Engineer: The target is bacterial glutamine--fructose-6-phosphate aminotransferase: MIGAAKEAELVKALFEAPRLIAEALTMDAELKAVAHDISKATDVIFLGRGAMFPLAMESALKLKEISYIHAEGYAAGELKHGPIALVDEYTPTVALAPLDEVFEKTASNLQEVAARGGPVIMIAPARAPDPHGAGIRRVAAPDCHPLIAPLVYAVPMQLLAYYTAVQKGTDVDQPRNLAKSVTVE

The starting minibinder is: MSEYLSGFDEFQKEIYLDAARTFLHVLRVLKEESSDDDDDDDDEFFDFRLDVVQQFLDDDYNFLFNN

Folding the sequences together gives this model.
Amino acid sequence: MIGAAKEAELVKALFEAPRLIAEALTMDAELKAVAHDISKATDVIFLGRGAMFPLAMESALKLKEISYIHAEGYAAGELKHGPIALVDEYTPTVALAPLDEVFEKTASNLQEVAARGGPVIMIAPARAPDPHGAGIRRVAAPDCHPLIAPLVYAVPMQLLAYYTAVQKGTDVDQPRNLAKSVTVE
Amino acid sequence: MSEYLSGFDEFQKEIYLDAARTFLHVLRVLKEESSDDDDDDDDEFFDFRLDVVQQFLDDDYNFLFNN
């Protein structure tokens, strides 16, 4: 019975996905602007907690593969254990910060990055509280159920990778790891 | 649902499909990380989630690319 309720919750969330993806696609112009700034960096940090951690890793991999930028994904709590030394004013951090149960921990990690002088691009719903810190820029993402957040937040990550590659002049028409299922059957 | 998909241009369709495949990859990573270590109940939900999401995305794929 508990499993049936969680299953119903997921199905309800998935019915909202087409509308939320359409909304996420409207982030296009702002992500083009972020990509312009990202394209100048040699190193980029992606951060996430929970389900946003594997998305941060995948997002970093795609940026690395099509733009040749040294992008790495980290669990947001791991910064204090070493990677914080990578942070400076030339190393942007892209953070995946949905309004989930760990949002406030993620926001705290972003304040630490900003305190080190690192530019932060926070992908978060417009209604999310602003973390205090100079250099934190919000890019508004749709407010969505946490169970489908990796789908909804993957949209801006794909847009970011695409526009960064365009800005750097790399060939975005090549087969991409983004399209895993293009394998021949 | 289909009213939103029918409005996508070719670029938007490609972005959606790439995001959907990324979602499936993330779900597989999350399932592997939960790999029977701590909570048996979560394993059944992770399997259900992968199956339902895969079916949902196959239906969207057919709508976007076979019509």

How does it sit?

Analyst: Its second helix lies along target L25, P54, E58 and the stretch from I148 to Y162. Its first helix covers target P18, and its third meets target E7, L10 and L14. All structures and binding changes here are computed, not measured, with outcomes reflecting how a model rates each variant's interface.

Engineer: What does L5Y/A19H do to the binder?

Analyst: L5 rests on target P18, and A19 on target A154 and V155. The mutant ranks far lower, with no reliable placement. Histidine may not fit alanine's space, though L5Y could contribute.

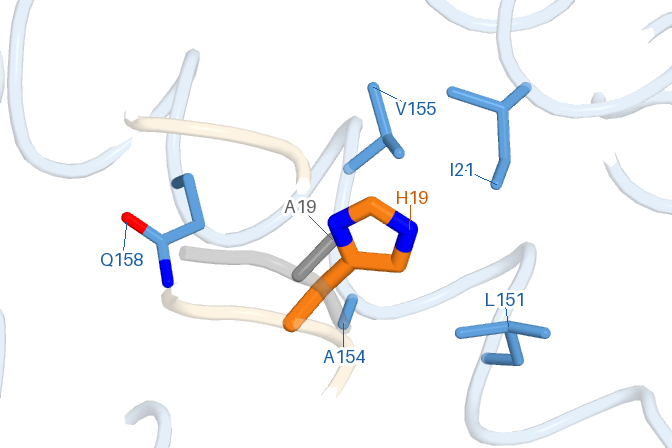
A19H near target A154 and V155, with the old side chain gray, the new orange and target residues blue. The close-ups each come from a single predicted structure, whose polar contacts are dashed; the text goes by what most predictions agree on, which may be fewer bonds.

Engineer: And F8L/D60H?

Analyst: Loop residue F8 touches target I21, A22 and L25, while D60 has no lasting contact. The pair is predicted to be tolerated, without a gain, so the start stays. L8 keeps only target L25 and H60 grazes target P18, suggesting the F8 ring is dispensable.

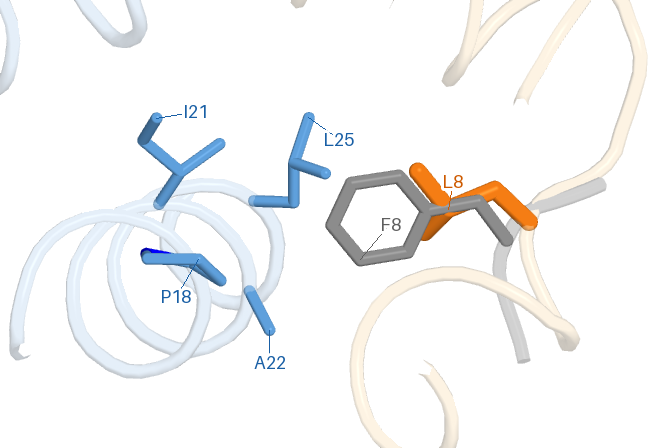
F8L beside target I21, A22 and L25.

Engineer: How about A20D/L30F/F48W?

Analyst: A20 brushes target L151, L30 meets target A51 and P54, and F48 meets target E7 and L10. The modelled interface deteriorates. F30 trades target P54 for G50, W48 loses target E7, and D20 puts a charge beside target L151. Any of these could hurt.

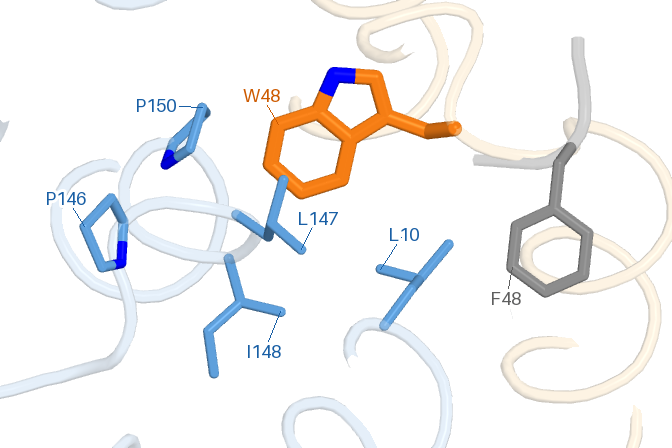
F48W near target L10 and L147, with the old binder overlaid on the new pose.

Engineer: What about E14D/H25Y?

Analyst: E14 has no steady partner, and H25 lies against target E58. The ranking hardly moves. D14 stays unengaged and Y25 keeps target E58, so either ring seems acceptable.

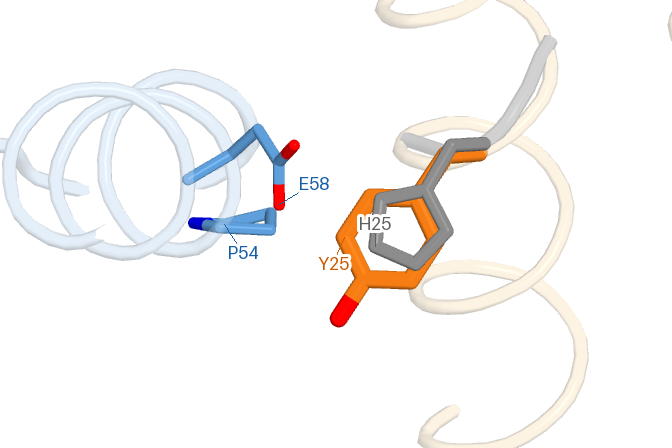
H25Y beside target P54 and E58.

Engineer: What happens with I15V/A19M?

Analyst: I15 spans target L25, V155, Q158 and L159, a turn away from binder A19 on target A154 and V155. The modelled interface deteriorates sharply. M19 adds target I21 and L151, but V15 retains only target L25. Lost packing at 15, crowding at 19 or both may be responsible.

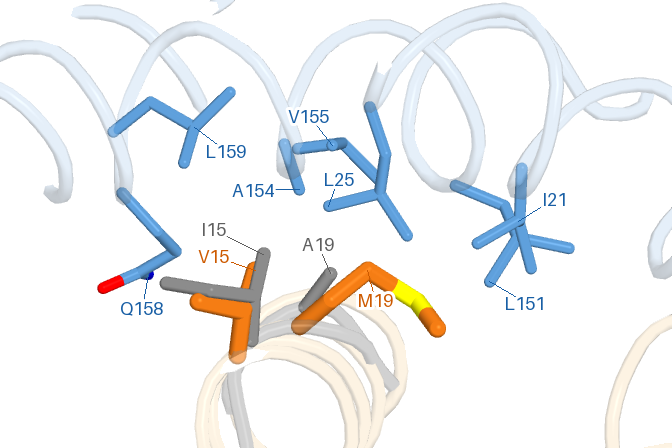
I15V/A19M among target L25, L151, A154 and V155.

Engineer: And Q12F/Y16H/F23E?

Analyst: Q12 touches target L25, Y16 target I21, and F23 target I148, P150 and L151. This mutant ranks lower. The pose shifts, with F12 and H16 reaching target P18 as binder M1 and Y4 leave it. E23 hydrogen-bonds to the backbone of target L151 but loses target I148. A carboxylate probably suits this nonpolar patch poorly.

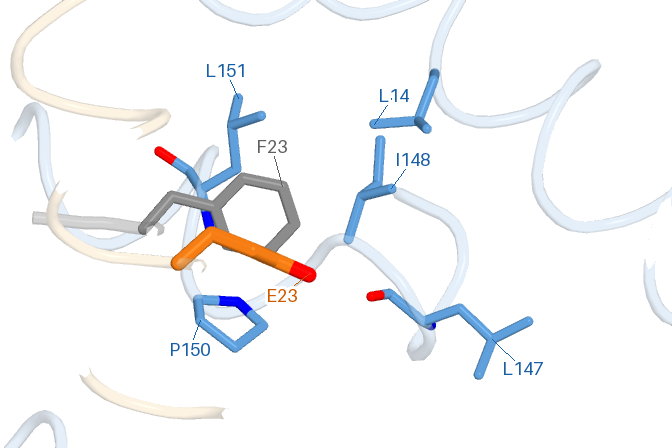
F23E beside target I148, P150 and L151.

Engineer: How does F45M/L50I fare?

Analyst: Both sit in the third helix, F45 against target K6, E7 and L147, and L50 without a regular partner. The modelled interface improves, making this the current lead. Neither new residue holds a target contact, while binder V52 replaces F48 on target L10. The contacts don't explain the gain.

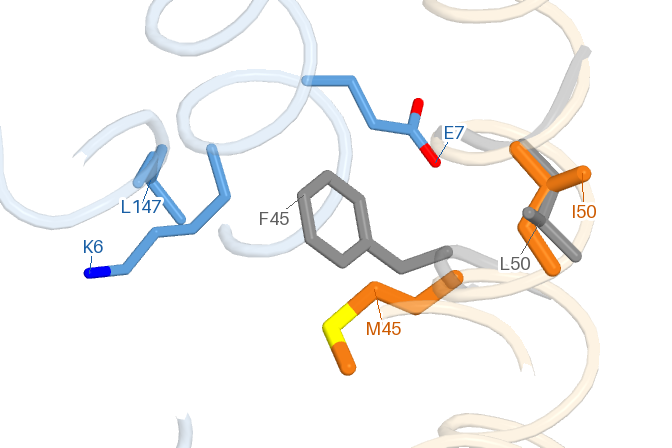
F45M/L50I with target K6, E7 and L147.

Engineer: What does L30F/V53E do on that background?

Analyst: L30 covers target A51 and P54, and V53 covers target L14. The pair is predicted to be severely damaging, and no dependable pose emerges. Burying glutamate against leucine could be costly, as could the larger ring at 30.

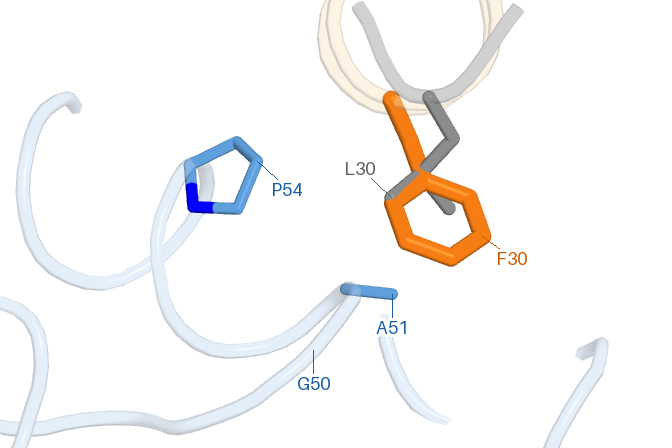
L30F near target G50, A51 and P54.

Engineer: And L30V/F56L?

Analyst: L30 has those same partners, and F56 now rests on target L14 and F15. The mutant ranks below the current lead. V30 keeps only target A51 and L56 only target L14, so the smaller side chains may give up useful packing, despite new contacts elsewhere.

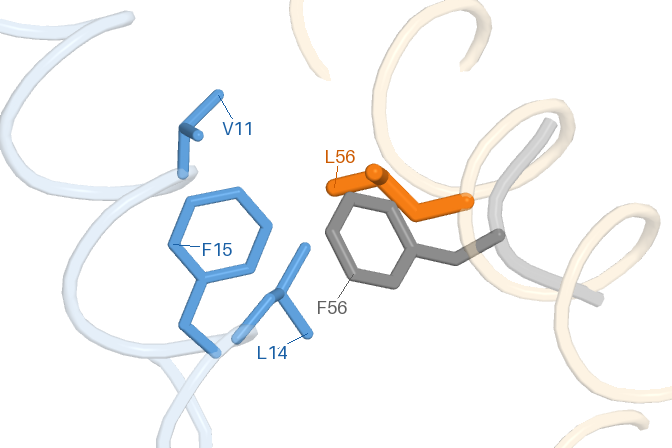
F56L beside target V11, L14 and F15.

Engineer: What about F11W/A19L?

Analyst: F11 lies on target L159 and Y162, while A19 now skims target L151, A154, V155 and Q158. The ranking falls steeply, and the binder has no convincing placement. Bulk at 19 is again a suspect, though tryptophan's effect can't be separated.

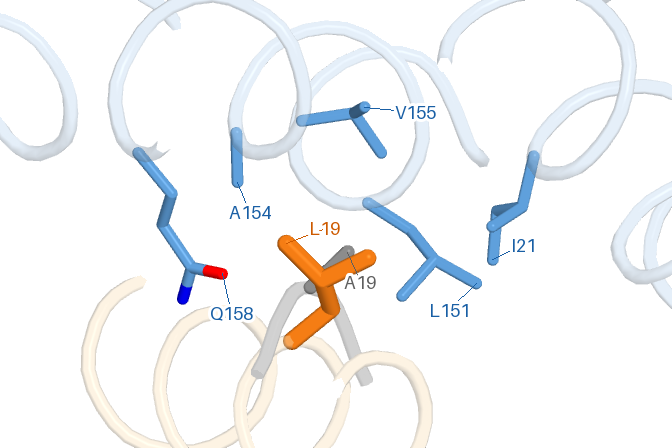
A19L facing target L151, A154 and V155.

Engineer: And A19Y/T22E?

Analyst: A19 skims that same patch, and T22 sits on target A154. The modelled interface deteriorates greatly, leaving the pose uncertain. Every enlargement of A19 accompanies a large drop, which suggests the helices approach too closely for bulk, although each comes with another mutation.

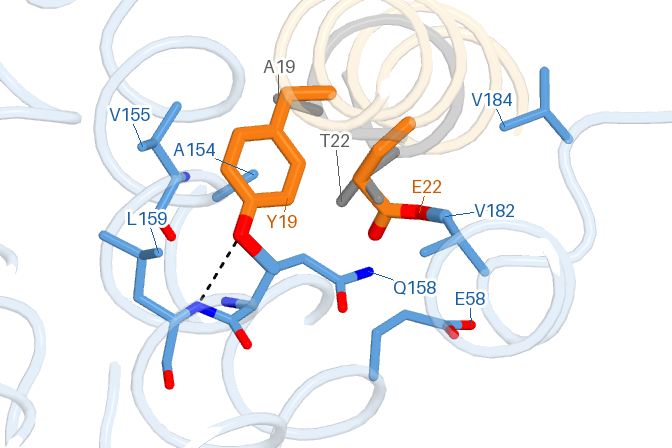
A19Y/T22E near target E58, A154 and Q158.

Engineer: What comes of F8Y/F23I?

Analyst: F8 contacts target I21, A22 and L25, and F23 contacts target I148, P150 and L151. This ranks far lower, without a trustworthy pose. Branched isoleucine may fail to replace the flat ring, or tyrosine's hydroxyl may be awkward among nonpolar neighbours.

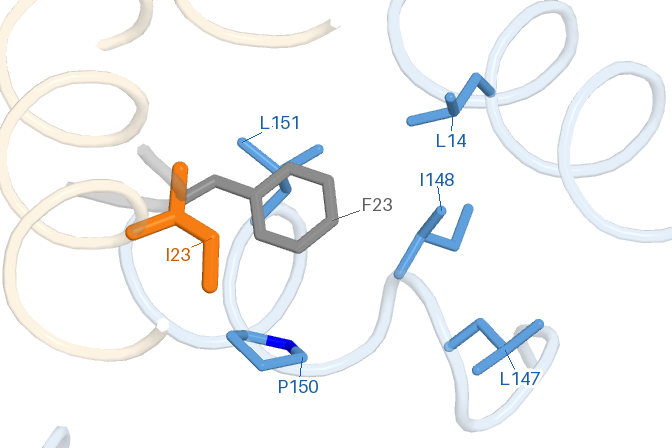
F23I near target I148, P150 and L151.

Engineer: How about M1S/V26M?

Analyst: M1 has no stable contact in the current lead, and V26 nestles against target P54, L55 and P150. The pair is predicted to be damaging. S1 grazes target F15 and P18, while M26 keeps valine's partners and adds target E58. The contacts show no clear cause, though compact valine may fit better.

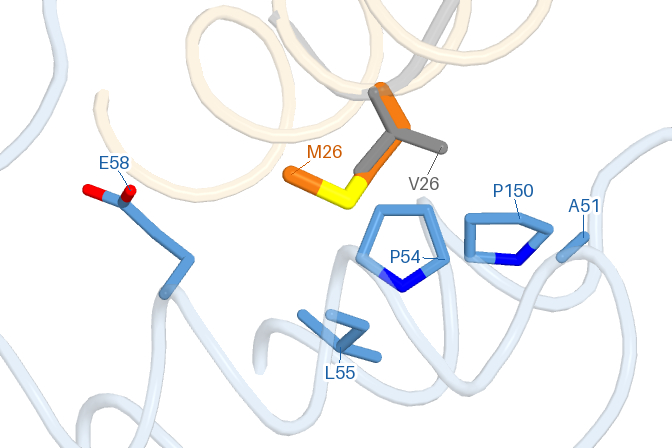
V26M among target P54, L55, E58 and P150.

Engineer: And M1P/A20I?

Analyst: M1 is unengaged, and A20 only brushes target L151. The mutant ranks higher and becomes the current lead. I20 now packs against target L151, while P1 grazes target P18 and binder Y16 settles onto it. Better hydrophobic coverage of that leucine is plausible, though proline may contribute.

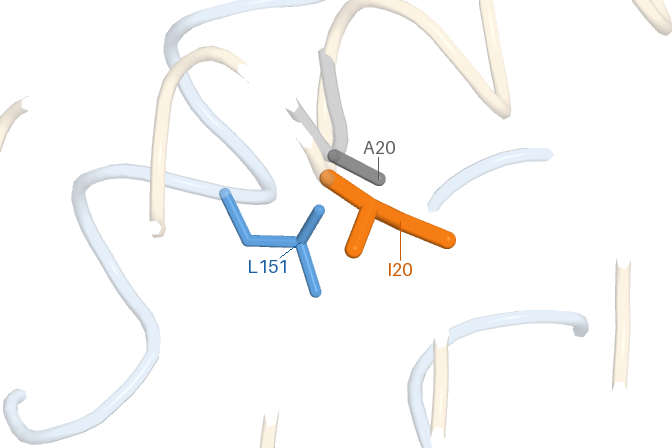
A20I beside target L151.

Engineer: What does E33D/F56I do?

Analyst: E33 lightly touches target F53, and F56 now meets target L14 and A17. The modelled interface is essentially unchanged, so the current lead stays. D33 loses its contact and I56 keeps just target L14, suggesting position 56 needs no ring.

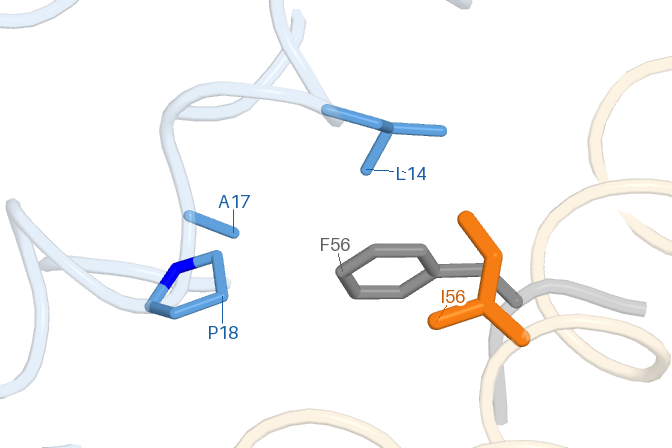
F56I near target L14, A17 and P18.

Engineer: And L17I/V29T/F56M?

Analyst: L17 lacks a steady partner, V29 sits on target P54, and F56 on target L14 and A17. The combination is predicted to be advantageous and is carried forward. I17 stays off the target, T29 keeps target P54, and M56 keeps only target L14. Flexible methionine might fit better, but the contacts leave the improvement unexplained.

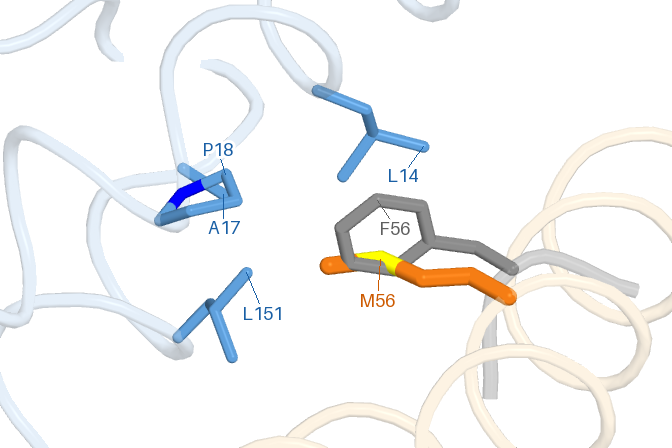
F56M near target L14, A17 and P18.

Engineer: What about M45F/V52Q?

Analyst: M45 holds no persistent contact, and V52 skims target V11 and L14. The mutant ranks about level and is not kept. F45 reaches target K6, E7, L10 and L147, and Q52 meets target L10. Extra packing from this helix apparently need not help.

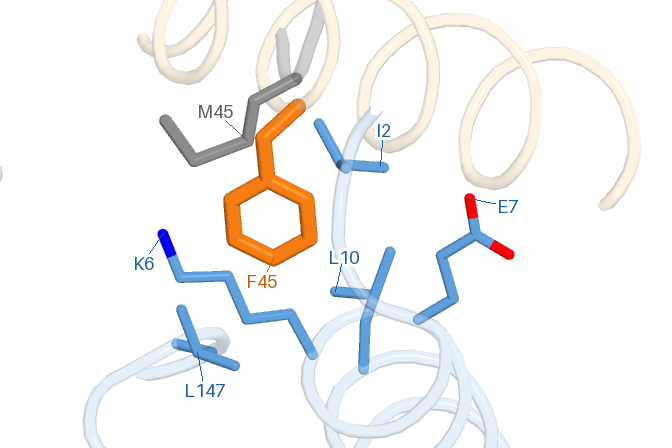
M45F beside target K6, E7, L10 and L147.

Engineer: And E14M/L30F/E33S?

Analyst: E14 is unengaged, L30 covers target A51 and P54, and E33 grazes target F53. The modelled interface deteriorates. M14 and S33 make no steady contact, and F30 again swaps target P54 for G50. Every mutant replacing L30 ranks lower, so leucine's shape probably matters, though it is never changed alone.

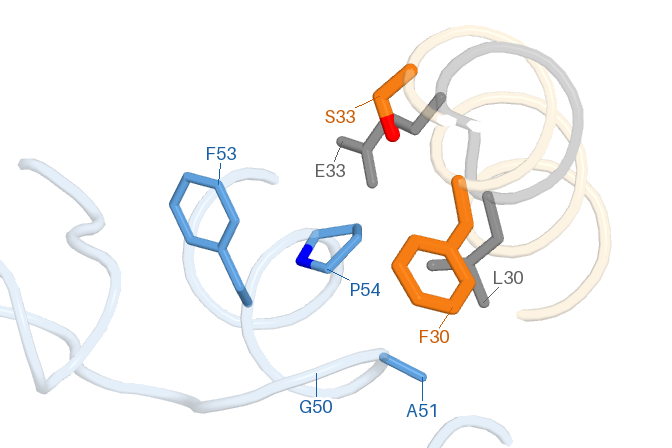
L30F/E33S near target G50, A51, F53 and P54.

Engineer: Which design is best overall?

Analyst: The one carrying M1P/L17I/A20I/V29T/F45M/L50I/F56M, which ranks far above the start and has a confidently predicted interface: PSEYLSGFDEFQKEIYIDAIRTFLHVLRTLKEESSDDDDDDDDEMFDFRIDVVQQMLDDDYNFLFNN

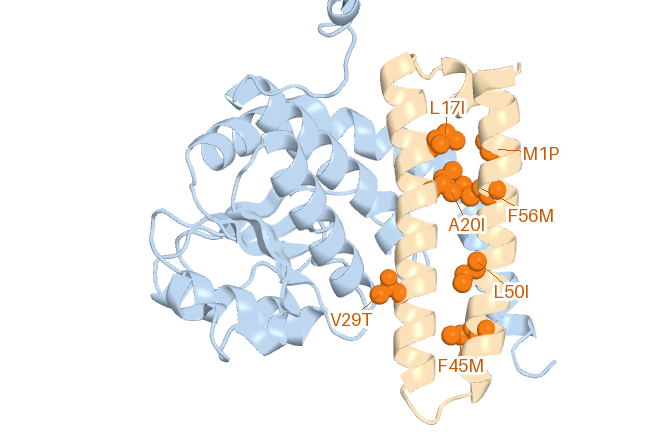
The final complex, with the target pale blue, the binder pale orange and side chains differing from the start as orange spheres.

Engineer: What does this target want from a binder?

Analyst: The predictions favor a largely nonpolar face on the binder's second helix. That means F11 on target L159 and Y162, I15 on target L25 and V155, and I20 with aromatic F23 around target L151. Compact V26 and the leucine at 30 cover target P54, while D18 forms a backbone hydrogen bond with target Q158. On the flanks, Y4 and L5 cover target P18, and a hydrophobic residue at 56 meets target L14. Binder positions 25 and 45 appear more forgiving.

Because the mutations come in groups, individual preferences are inferences. Still, the predictions favor keeping binder position 19 tiny and avoiding acidic residues at 20, 23 and 53, a shorter side chain at 15, a longer one at 26, and phenylalanine or valine at 30.